# Mutating a nanobody against a DUF1491 domain-containing protein

An arginine sits at the end of a strand in this DUF1491 domain-containing protein, offering a binder both a charged tip and a long hydrocarbon stem. The site around it takes in a loop, neighboring strands and one face of a helix.

The target sequence: MVMGLTTGLWVSAQVRICDRAFIPATVVRRGDPDAGTVLLKINRFEAGVTVYTQASSMGDGPAWSRGTGPSPVPETEADAYIARQVARDPDVWVLEIEDRKGQYQLDGKVV

The starting nanobody: EVQLVESGGGLVQAGGSLRLSCVASGISLGRNEQAWYRQPPGNERDWVATIINGYTDYADSVKGRFTVSRDNAKNTLYLQMNSLEPEDTATYYCWDGASNIWGQGTLVTVSS

In silico complex, binder last:
């Protein structure tokens, strides 16, 4: 569950939002549509990549933490991180957002 | 509409090589996660190799002998298998993570 939606519906909604904003979004892998969590790969190319993981929240909306750390990393490091998370939990979704201009608005707060 | 079709399997002697292909239609393989799996006769399906974008990883039993790669212009996933052993005998399947679609498999038989 992400923001009261099943994970599959939430991911689909993000893809549609990005499409309307002309931000390329790719489902890198599907996870469990109901129980899966999401890894968000925010790829800003020369500015680096950040991978967000879902965090617990008692408040309104979702919470995210920076799984790859506080600063953007090279894409190869981000992809290695993703591979490790997928190996530990095959139900996880991976969504890549190619956010060259920093325009993508992450749905939720970063903790 | 989405299909993955494996080819390149066959009979090969131990020590030999084969290159498997997996041609995708209806989707772009691009930056998605793909993997190769294999099912030895009478056994469960085992993971062989994974590619995510350009990152690759392998099962310990095939490291150094197998190489997964992707040619985006041909929308094709490859598995280069070298130094084949009889234990590599299996039906090999490709899988695309974005669509969660499997190919129908291609049989590899490695004889002594």
């Amino acid at each position: 569950m992400v923001m009261g939606l099943t994970t599959g519906l939430w991911v689909s909604a993000q893809v549609r939002i990005c499409d309307r904003a002309f931000i390329p979004a790719t489902v890198v892998r599907r996870g469990d549509p109901d129980a899966g969590t999401v890894l968000l790969k925010i790829n800003r190319f020369e500015a680096g990549v950040t991978v967000y993981t879902q965090a617990s929240s008692m408040g309104d909306g979702p919470a995210w933490s920076r799984g790859t750390g506080p600063s953007p990393v090279p894409e190869t490091e981000a992809d290695a991180y993703i591979a490790r998370q997928v190996a530990r939990d095959p139900d996880v979704w991976v969504l890549e957002i190619e956010d060259r201009k920093g325009q993508y608005q992450l749905d939720g707060k970063v903790v | 509409e989405v299909q993955l079709v494996e080819s390149g399997g066959g009979l090969v002697q131990a020590g030999g090589s084969l290159r498997l292909s997996c041609v995708a239609s209806g989707i772009s393989l691009g930056r998605n996660e793909q993997a190769w799996y294999r099912q030895p006769p009478g056994n469960e399906r085992d993971w062989v190799a994974t590619i995510i974008n350009g990152y690759t990883d392998y099962a310990d039993s095939v490291k150094g002998r197998f190489t997964v790669s992707r040619d985006n212009a041909k929308n094709t996933l490859y598995l280069q298998m070298n130094s084949l052993e009889p234990e590599d005998t299996a039906t090999y399947y490709c899988w695309d993570g974005a669509s969660n679609i499997w190919g129908q498999g291609t049989l590899v038989t490695v004889s002594s």

Every structure and binding change here comes from computation, with nothing measured at the bench. Residues are numbered sequentially along each chain, not by an antibody scheme.

In the nanobody's CDR1 loop, Arg31 forms salt bridges with target Glu75 and Glu96, while Glu33 pairs with target Arg29. In CDR2, Ile52, Asn53 and Tyr55 meet the helix. In CDR3, Gly97 hydrogen bonds to the backbone of target Arg30.

## Candidate 1: E33D

E33D sends computed binding sharply down. Binder Glu33 lies along target Arg29, pairs with its charge and shares a backbone hydrogen bond with Val28. With aspartate, no reliable pose emerges. The charge is unchanged, so the shorter reach is a likely cause.

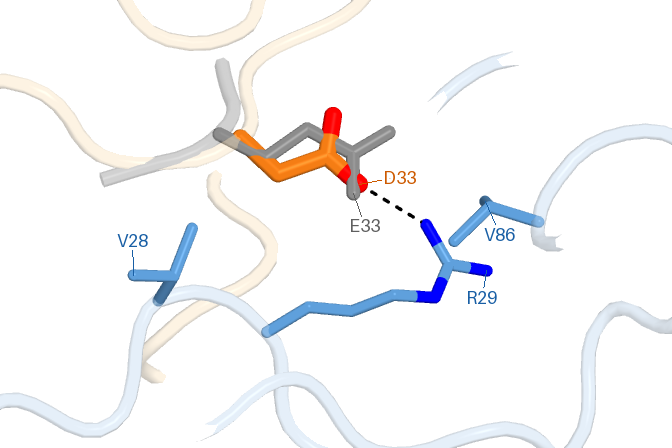
E33D beside target Val28, Arg29 and Val86, with the old side chain gray, the new one orange and target residues blue. Each close-up shows one of several predicted models, with close polar atoms joined by dashes; the text counts only contacts that most of the models share.

## Candidate 2: E33M

With E33M, predicted affinity increases greatly. Methionine gives up the salt bridge but keeps the backbone bond to target Val28, still rests against Arg29 and now reaches Val86. A long nonpolar chain seems to suit this spot better than a complementary charge.

Elsewhere, binder Asn32 gains contact with target Val28 and binder Ile52 with target Asp79 and Ile82, while binder Asn53 loses its hydrogen bond to Asp79. This becomes the running best.

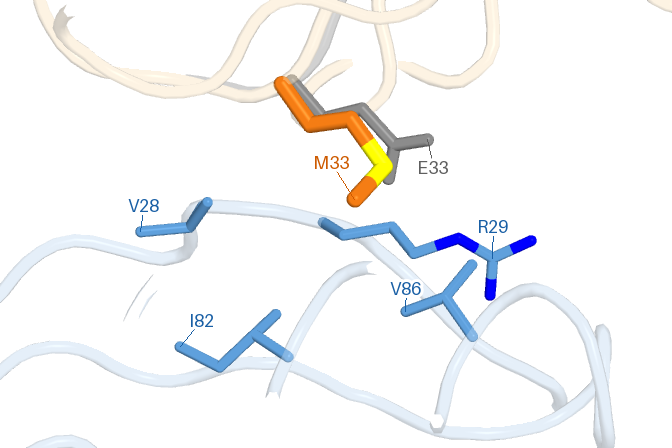
E33M among target Val28, Arg29, Ile82 and Val86.

## Candidate 3: N53L and G97Y

Together, N53L and G97Y cut predicted affinity steeply. Binder Asn53 had hydrogen bonded to target Glu75, and binder Gly97 to the backbone of target Arg30; now the pose is uncertain. Leucine's side chain cannot hydrogen bond, and tyrosine may crowd a close backbone approach. Either could be responsible.

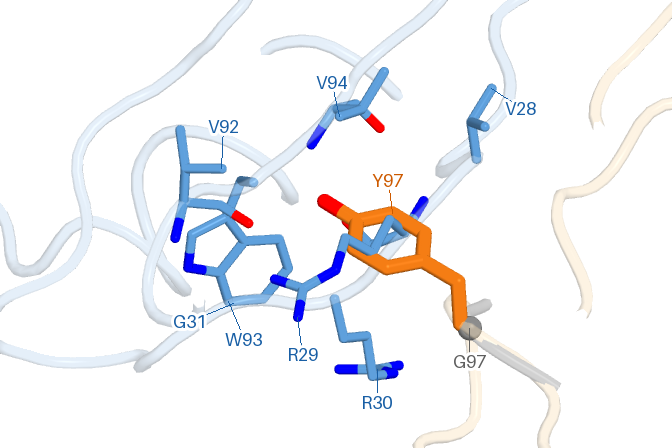
G97Y overlaid on the earlier pose, near target Arg29, Arg30 and Trp93.

## Candidate 4: Y55L

Computed binding falls a long way with Y55L. Binder Tyr55 lies across Asp79, Ala80 and Ala83 of the target helix, and the leucine variant cannot be placed with confidence. Small alanines leave a shallow surface that a broad ring plausibly covers better than a branched chain.

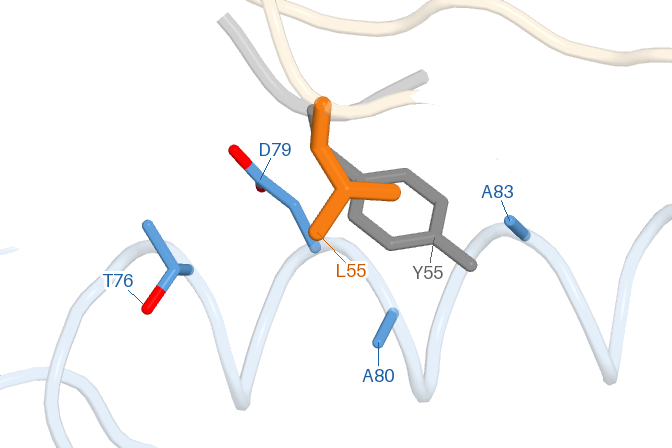
Y55L facing target Thr76, Asp79, Ala80 and Ala83.

## Candidate 5: R31N

R31N brings a large decrease in predicted affinity. Binder Arg31 bridges to target Glu75 and Glu96, whereas the short, neutral asparagine finds no lasting contact. Those attractions apparently outweigh any repulsion from the target's nearby Lys41.

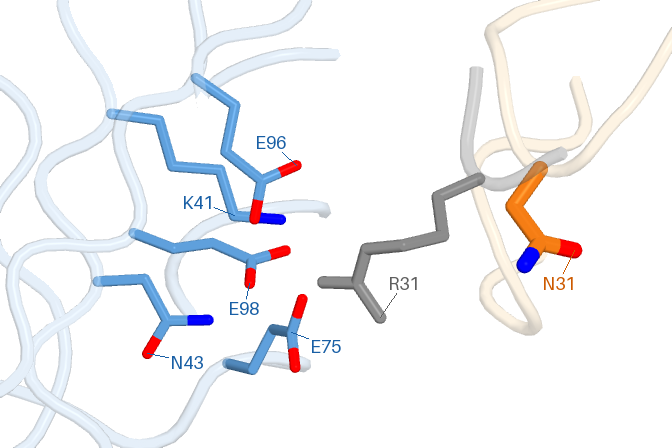
R31N with target Lys41, Glu75, Glu96 and Glu98.

## Candidate 6: A98Y

Computed binding goes down with A98Y. Binder Ala98 only grazes the target from Val27 to Arg30. Tyrosine presses against Val27 and Arg30 and hydrogen bonds to the latter, while binder Asn32 loses contact with target Val28. That loss may matter, but the contacts do not clearly explain the decline.

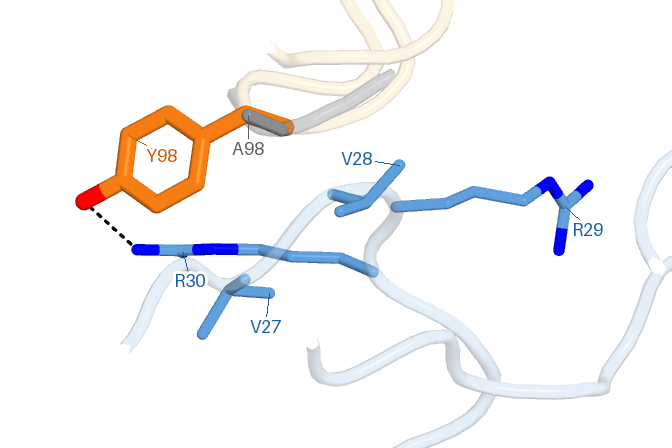
A98Y alongside target Val27, Val28, Arg29 and Arg30.

## Candidate 7: M33L

M33L decreases predicted affinity. Leucine keeps methionine's backbone bond to target Val28 and its contacts with Arg29 and Val86, so no missing interaction accounts for this. Perhaps the flexible, unbranched methionine simply fits more comfortably.

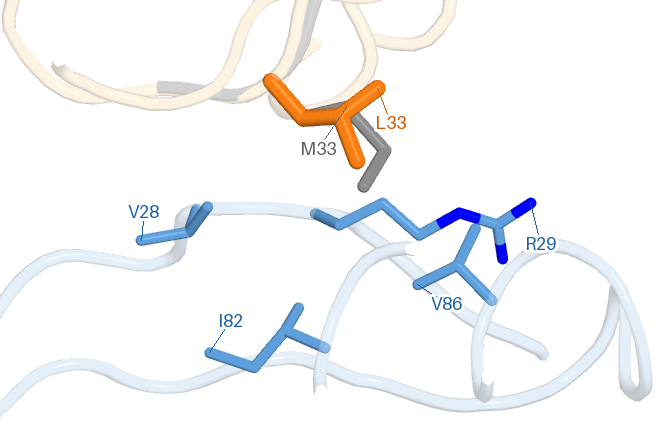
M33L among target Val28, Arg29, Ile82 and Val86.

## Candidate 8: R31N and A98W

Pairing R31N with A98W drives computed binding far down, leaving no dependable pose. The binder loses the arginine that paired with target Glu75 and Glu96, and gains a bulky ring where alanine skimmed the strand. R31N is very costly alone, so tryptophan's share is unknown.

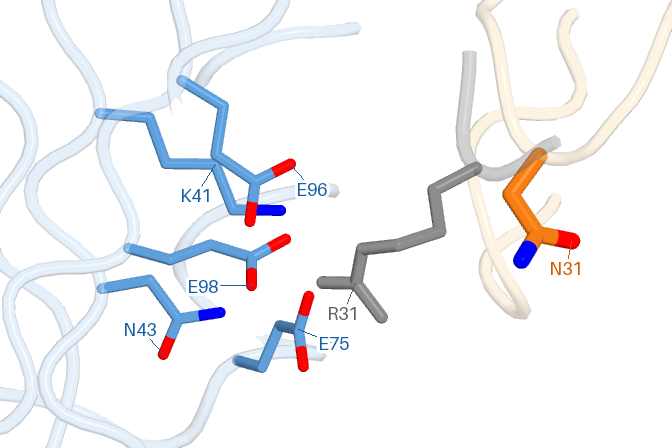
R31N near target Lys41, Asn43, Glu75 and Glu96.

## Candidate 9: R31K and I52P

Predicted affinity drops heavily under R31K and I52P, and the nanobody's placement becomes doubtful. Lysine keeps the positive charge facing target Glu75 and Glu96 but has a smaller tip. Proline replaces an isoleucine nestled against target Asp79, Ile82 and Ala83, and may distort CDR2. Their effects cannot be separated here.

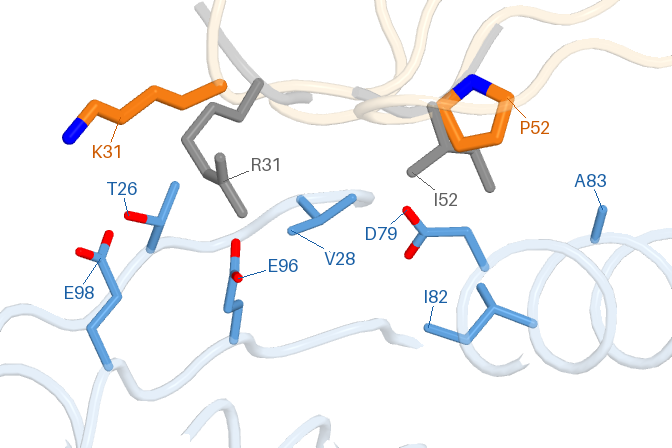
R31K and I52P laid onto the earlier pose, with target Asp79, Ile82, Ala83 and Glu96.

## Candidate 10: I52R and Y55H

I52R with Y55H lowers computed binding severely. Binder Ile52 and Tyr55 together cover target Asp79, Ala80, Ile82 and Ala83, and their replacements yield no convincing complex. More polar side chains may be a poor match for this largely nonpolar patch, despite its aspartate.

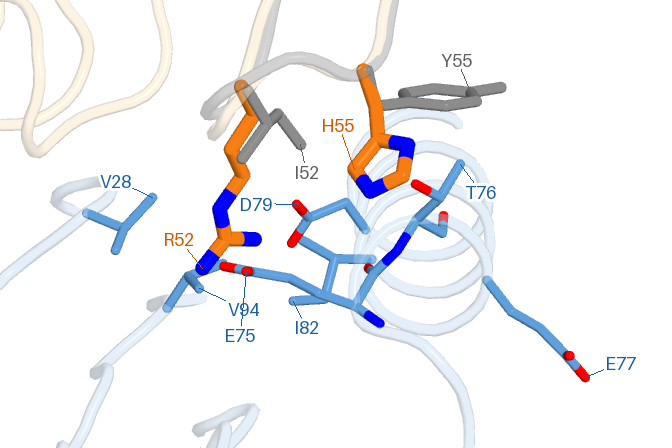
I52R and Y55H superimposed on the earlier pose, near target Glu75, Thr76, Asp79 and Ile82.

## Candidate 11: G97D

After G97D, predicted affinity is much lower. An acid near target Arg30 sounds attractive, but binder Gly97 engages that residue backbone to backbone, and the variant has no trustworthy pose. As with tyrosine earlier, a side chain may obstruct that approach or disfavor the loop's shape.

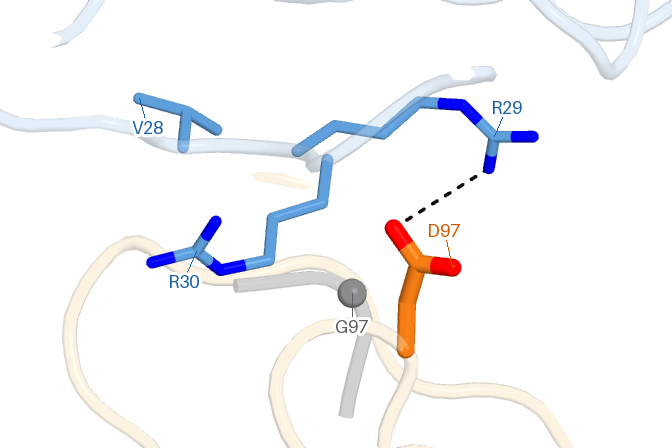
G97D next to target Val28, Arg29 and Arg30.

## Candidate 12: N53T

Computed binding goes up with N53T. Asparagine's hydrogen bond to target Glu75 gives way to threonine packing against the same residue, and the backbone of binder Gly54 gains a hydrogen bond to target Asp79. Binder Asn32 and Ile52 lose touch with target Val28 and Ala83, respectively. The compact threonine may seat CDR2 better on the helix, and it joins E33M in the running best.

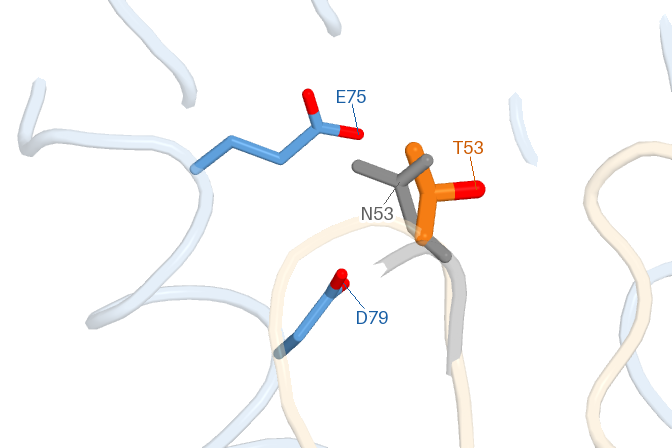
N53T beside target Glu75 and Asp79.

## Candidate 13: N100D

N100D leaves predicted affinity about the same. Asparagine and aspartate alike only brush target Arg30, and the new charge forms no salt bridge. The running best keeps Asn100.

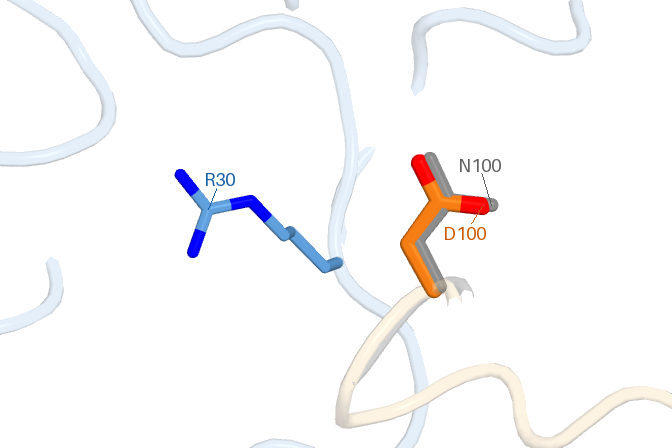
N100D near target Arg30.

## Candidate 14: R31K

On its own, R31K takes computed binding down. In the running best, binder Arg31 forms salt bridges with target Glu75, Glu96 and Glu98. Lysine still leans on Glu96 and pairs with it and Glu98, and it avoids the close approach to target Lys41, but it loses Glu75. Arginine's broad tip seems better able to span the acidic cluster.

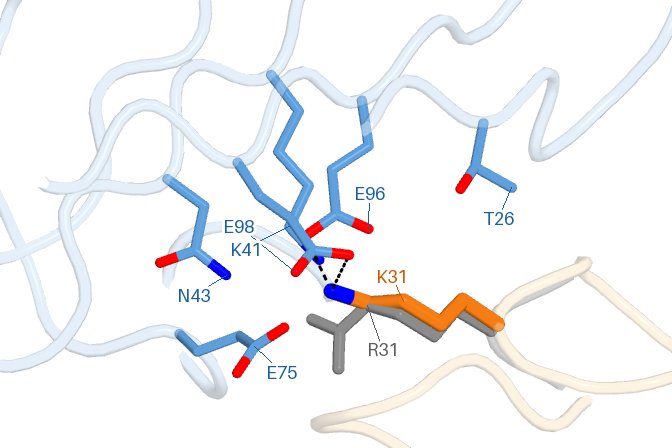
R31K amid target Lys41, Glu75, Glu96 and Glu98.

## Candidate 15: G54S and N100D

Predicted affinity increases when G54S and N100D come together. Binder Ser54 loses glycine's backbone bond to target Asp79 and lightly touches Thr76, binder Asp100 stays at the fringe of target Arg30, and binder Asn32 regains target Val28.

N100D alone changed little, which points to the serine or the combination, though the contacts offer no clear mechanism. Both mutations enter the running best.

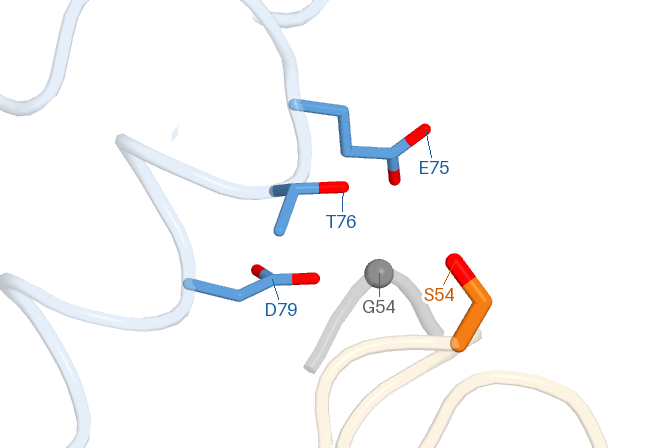
G54S with target Glu75, Thr76 and Asp79.

## Candidate 16: Y55Q

Y55Q causes a steep fall in computed binding. Glutamine still meets target Asp79 and Ala80 but misses Ala83, and binder Asn32 slips away from target Val28. Taken with the leucine result, this suggests that the helix needs the breadth of tyrosine's ring.

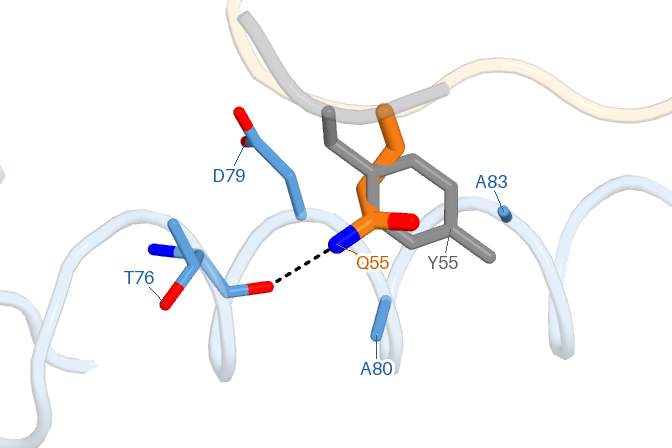
Y55Q facing target Thr76, Asp79, Ala80 and Ala83.

## Candidate 17: I52P and A98P

With I52P and A98P, predicted affinity decreases drastically and the binding pose is unresolved. Binder Ile52 had rested on target Asp79 and Ile82, while binder Ala98 skimmed the strand. Proline restricts the backbone and removes its amide hydrogen, so either loop could be disturbed.

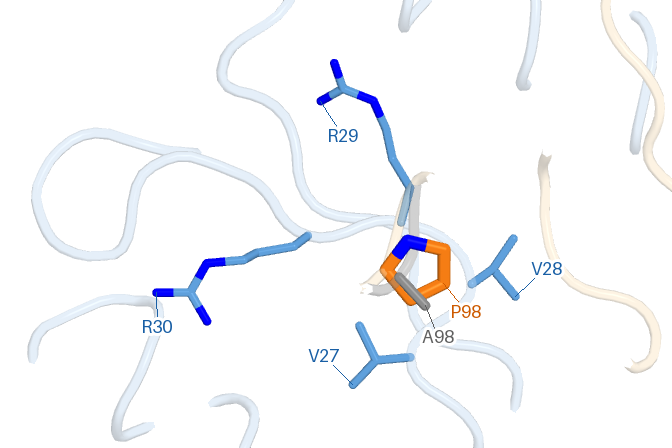
A98P overlaid on the earlier pose, beside target Val27 through Arg30.

## Candidate 18: M33Q and I52M

M33Q plus I52M lowers computed binding. Binder Gln33 keeps the backbone bond to target Val28 and hydrogen bonds to Arg29, but loses methionine's packing against Arg29 and Val86. Binder Asn32 also parts from Val28.

On the target helix, binder Met52 adds Ala83 to isoleucine's contacts, and binder Ser54 settles against Glu75 and Thr76 with a backbone bond to Asp79. The lost packing at position 33 may outweigh these gains, but neither mutation is tested alone.

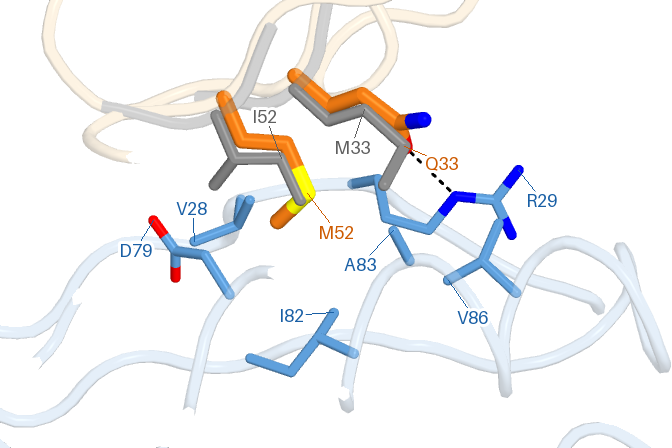
M33Q and I52M with target Val28, Arg29, Asp79, Ile82, Ala83 and Val86.

## The final design

Candidate 15 is the best overall, carrying E33M, N53T, G54S and N100D. Its predicted affinity is far above the starting nanobody's, and its interface is modelled with confidence.

Its sequence: EVQLVESGGGLVQAGGSLRLSCVASGISLGRNMQAWYRQPPGNERDWVATIITSYTDYADSVKGRFTVSRDNAKNTLYLQMNSLEPEDTATYYCWDGASDIWGQGTLVTVSS

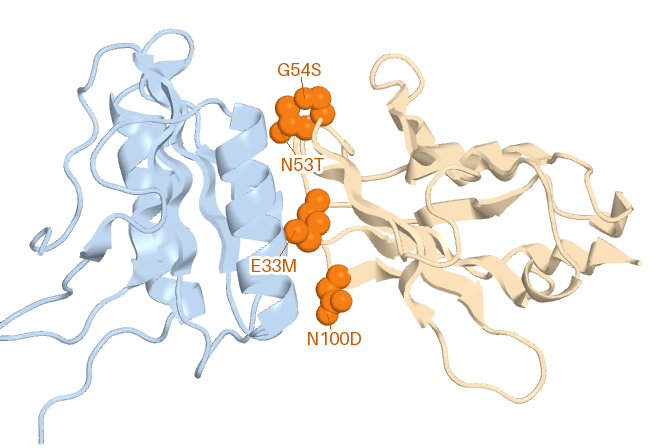
The final complex, with the target pale blue, the binder pale orange and side chains that differ from the start as orange spheres.

## What this target wants

In the binder's CDR1, the predictions favor arginine at 31, reaching target Glu75 and Glu96, and a long, flexible, nonpolar side chain at 33 against target Arg29 and Val86. Methionine is the best of those tried there. Backbone hydrogen bonds from binder positions 33 and 97 hold target Val28 and Arg30, and glycine is preferred at 97.

Along the helix, they favor binder Tyr55 over target Asp79, Ala80 and Ala83, and a compact threonine at 53 against target Glu75. Serine at 54 is favored alongside the peripheral Asp100. Binder Ile52 looks worth keeping against target Ile82, although it is only ever changed with another position.

The predictions argue against shortening or neutralizing Arg31, trading Tyr55 for a nonaromatic residue, or adding bulk at 97 or 98, and the candidates with proline in these loops fare poorly too. Extra hydrogen bonds and opposite charges are no guarantee here: the largest computed gain comes from giving up a salt bridge for nonpolar packing.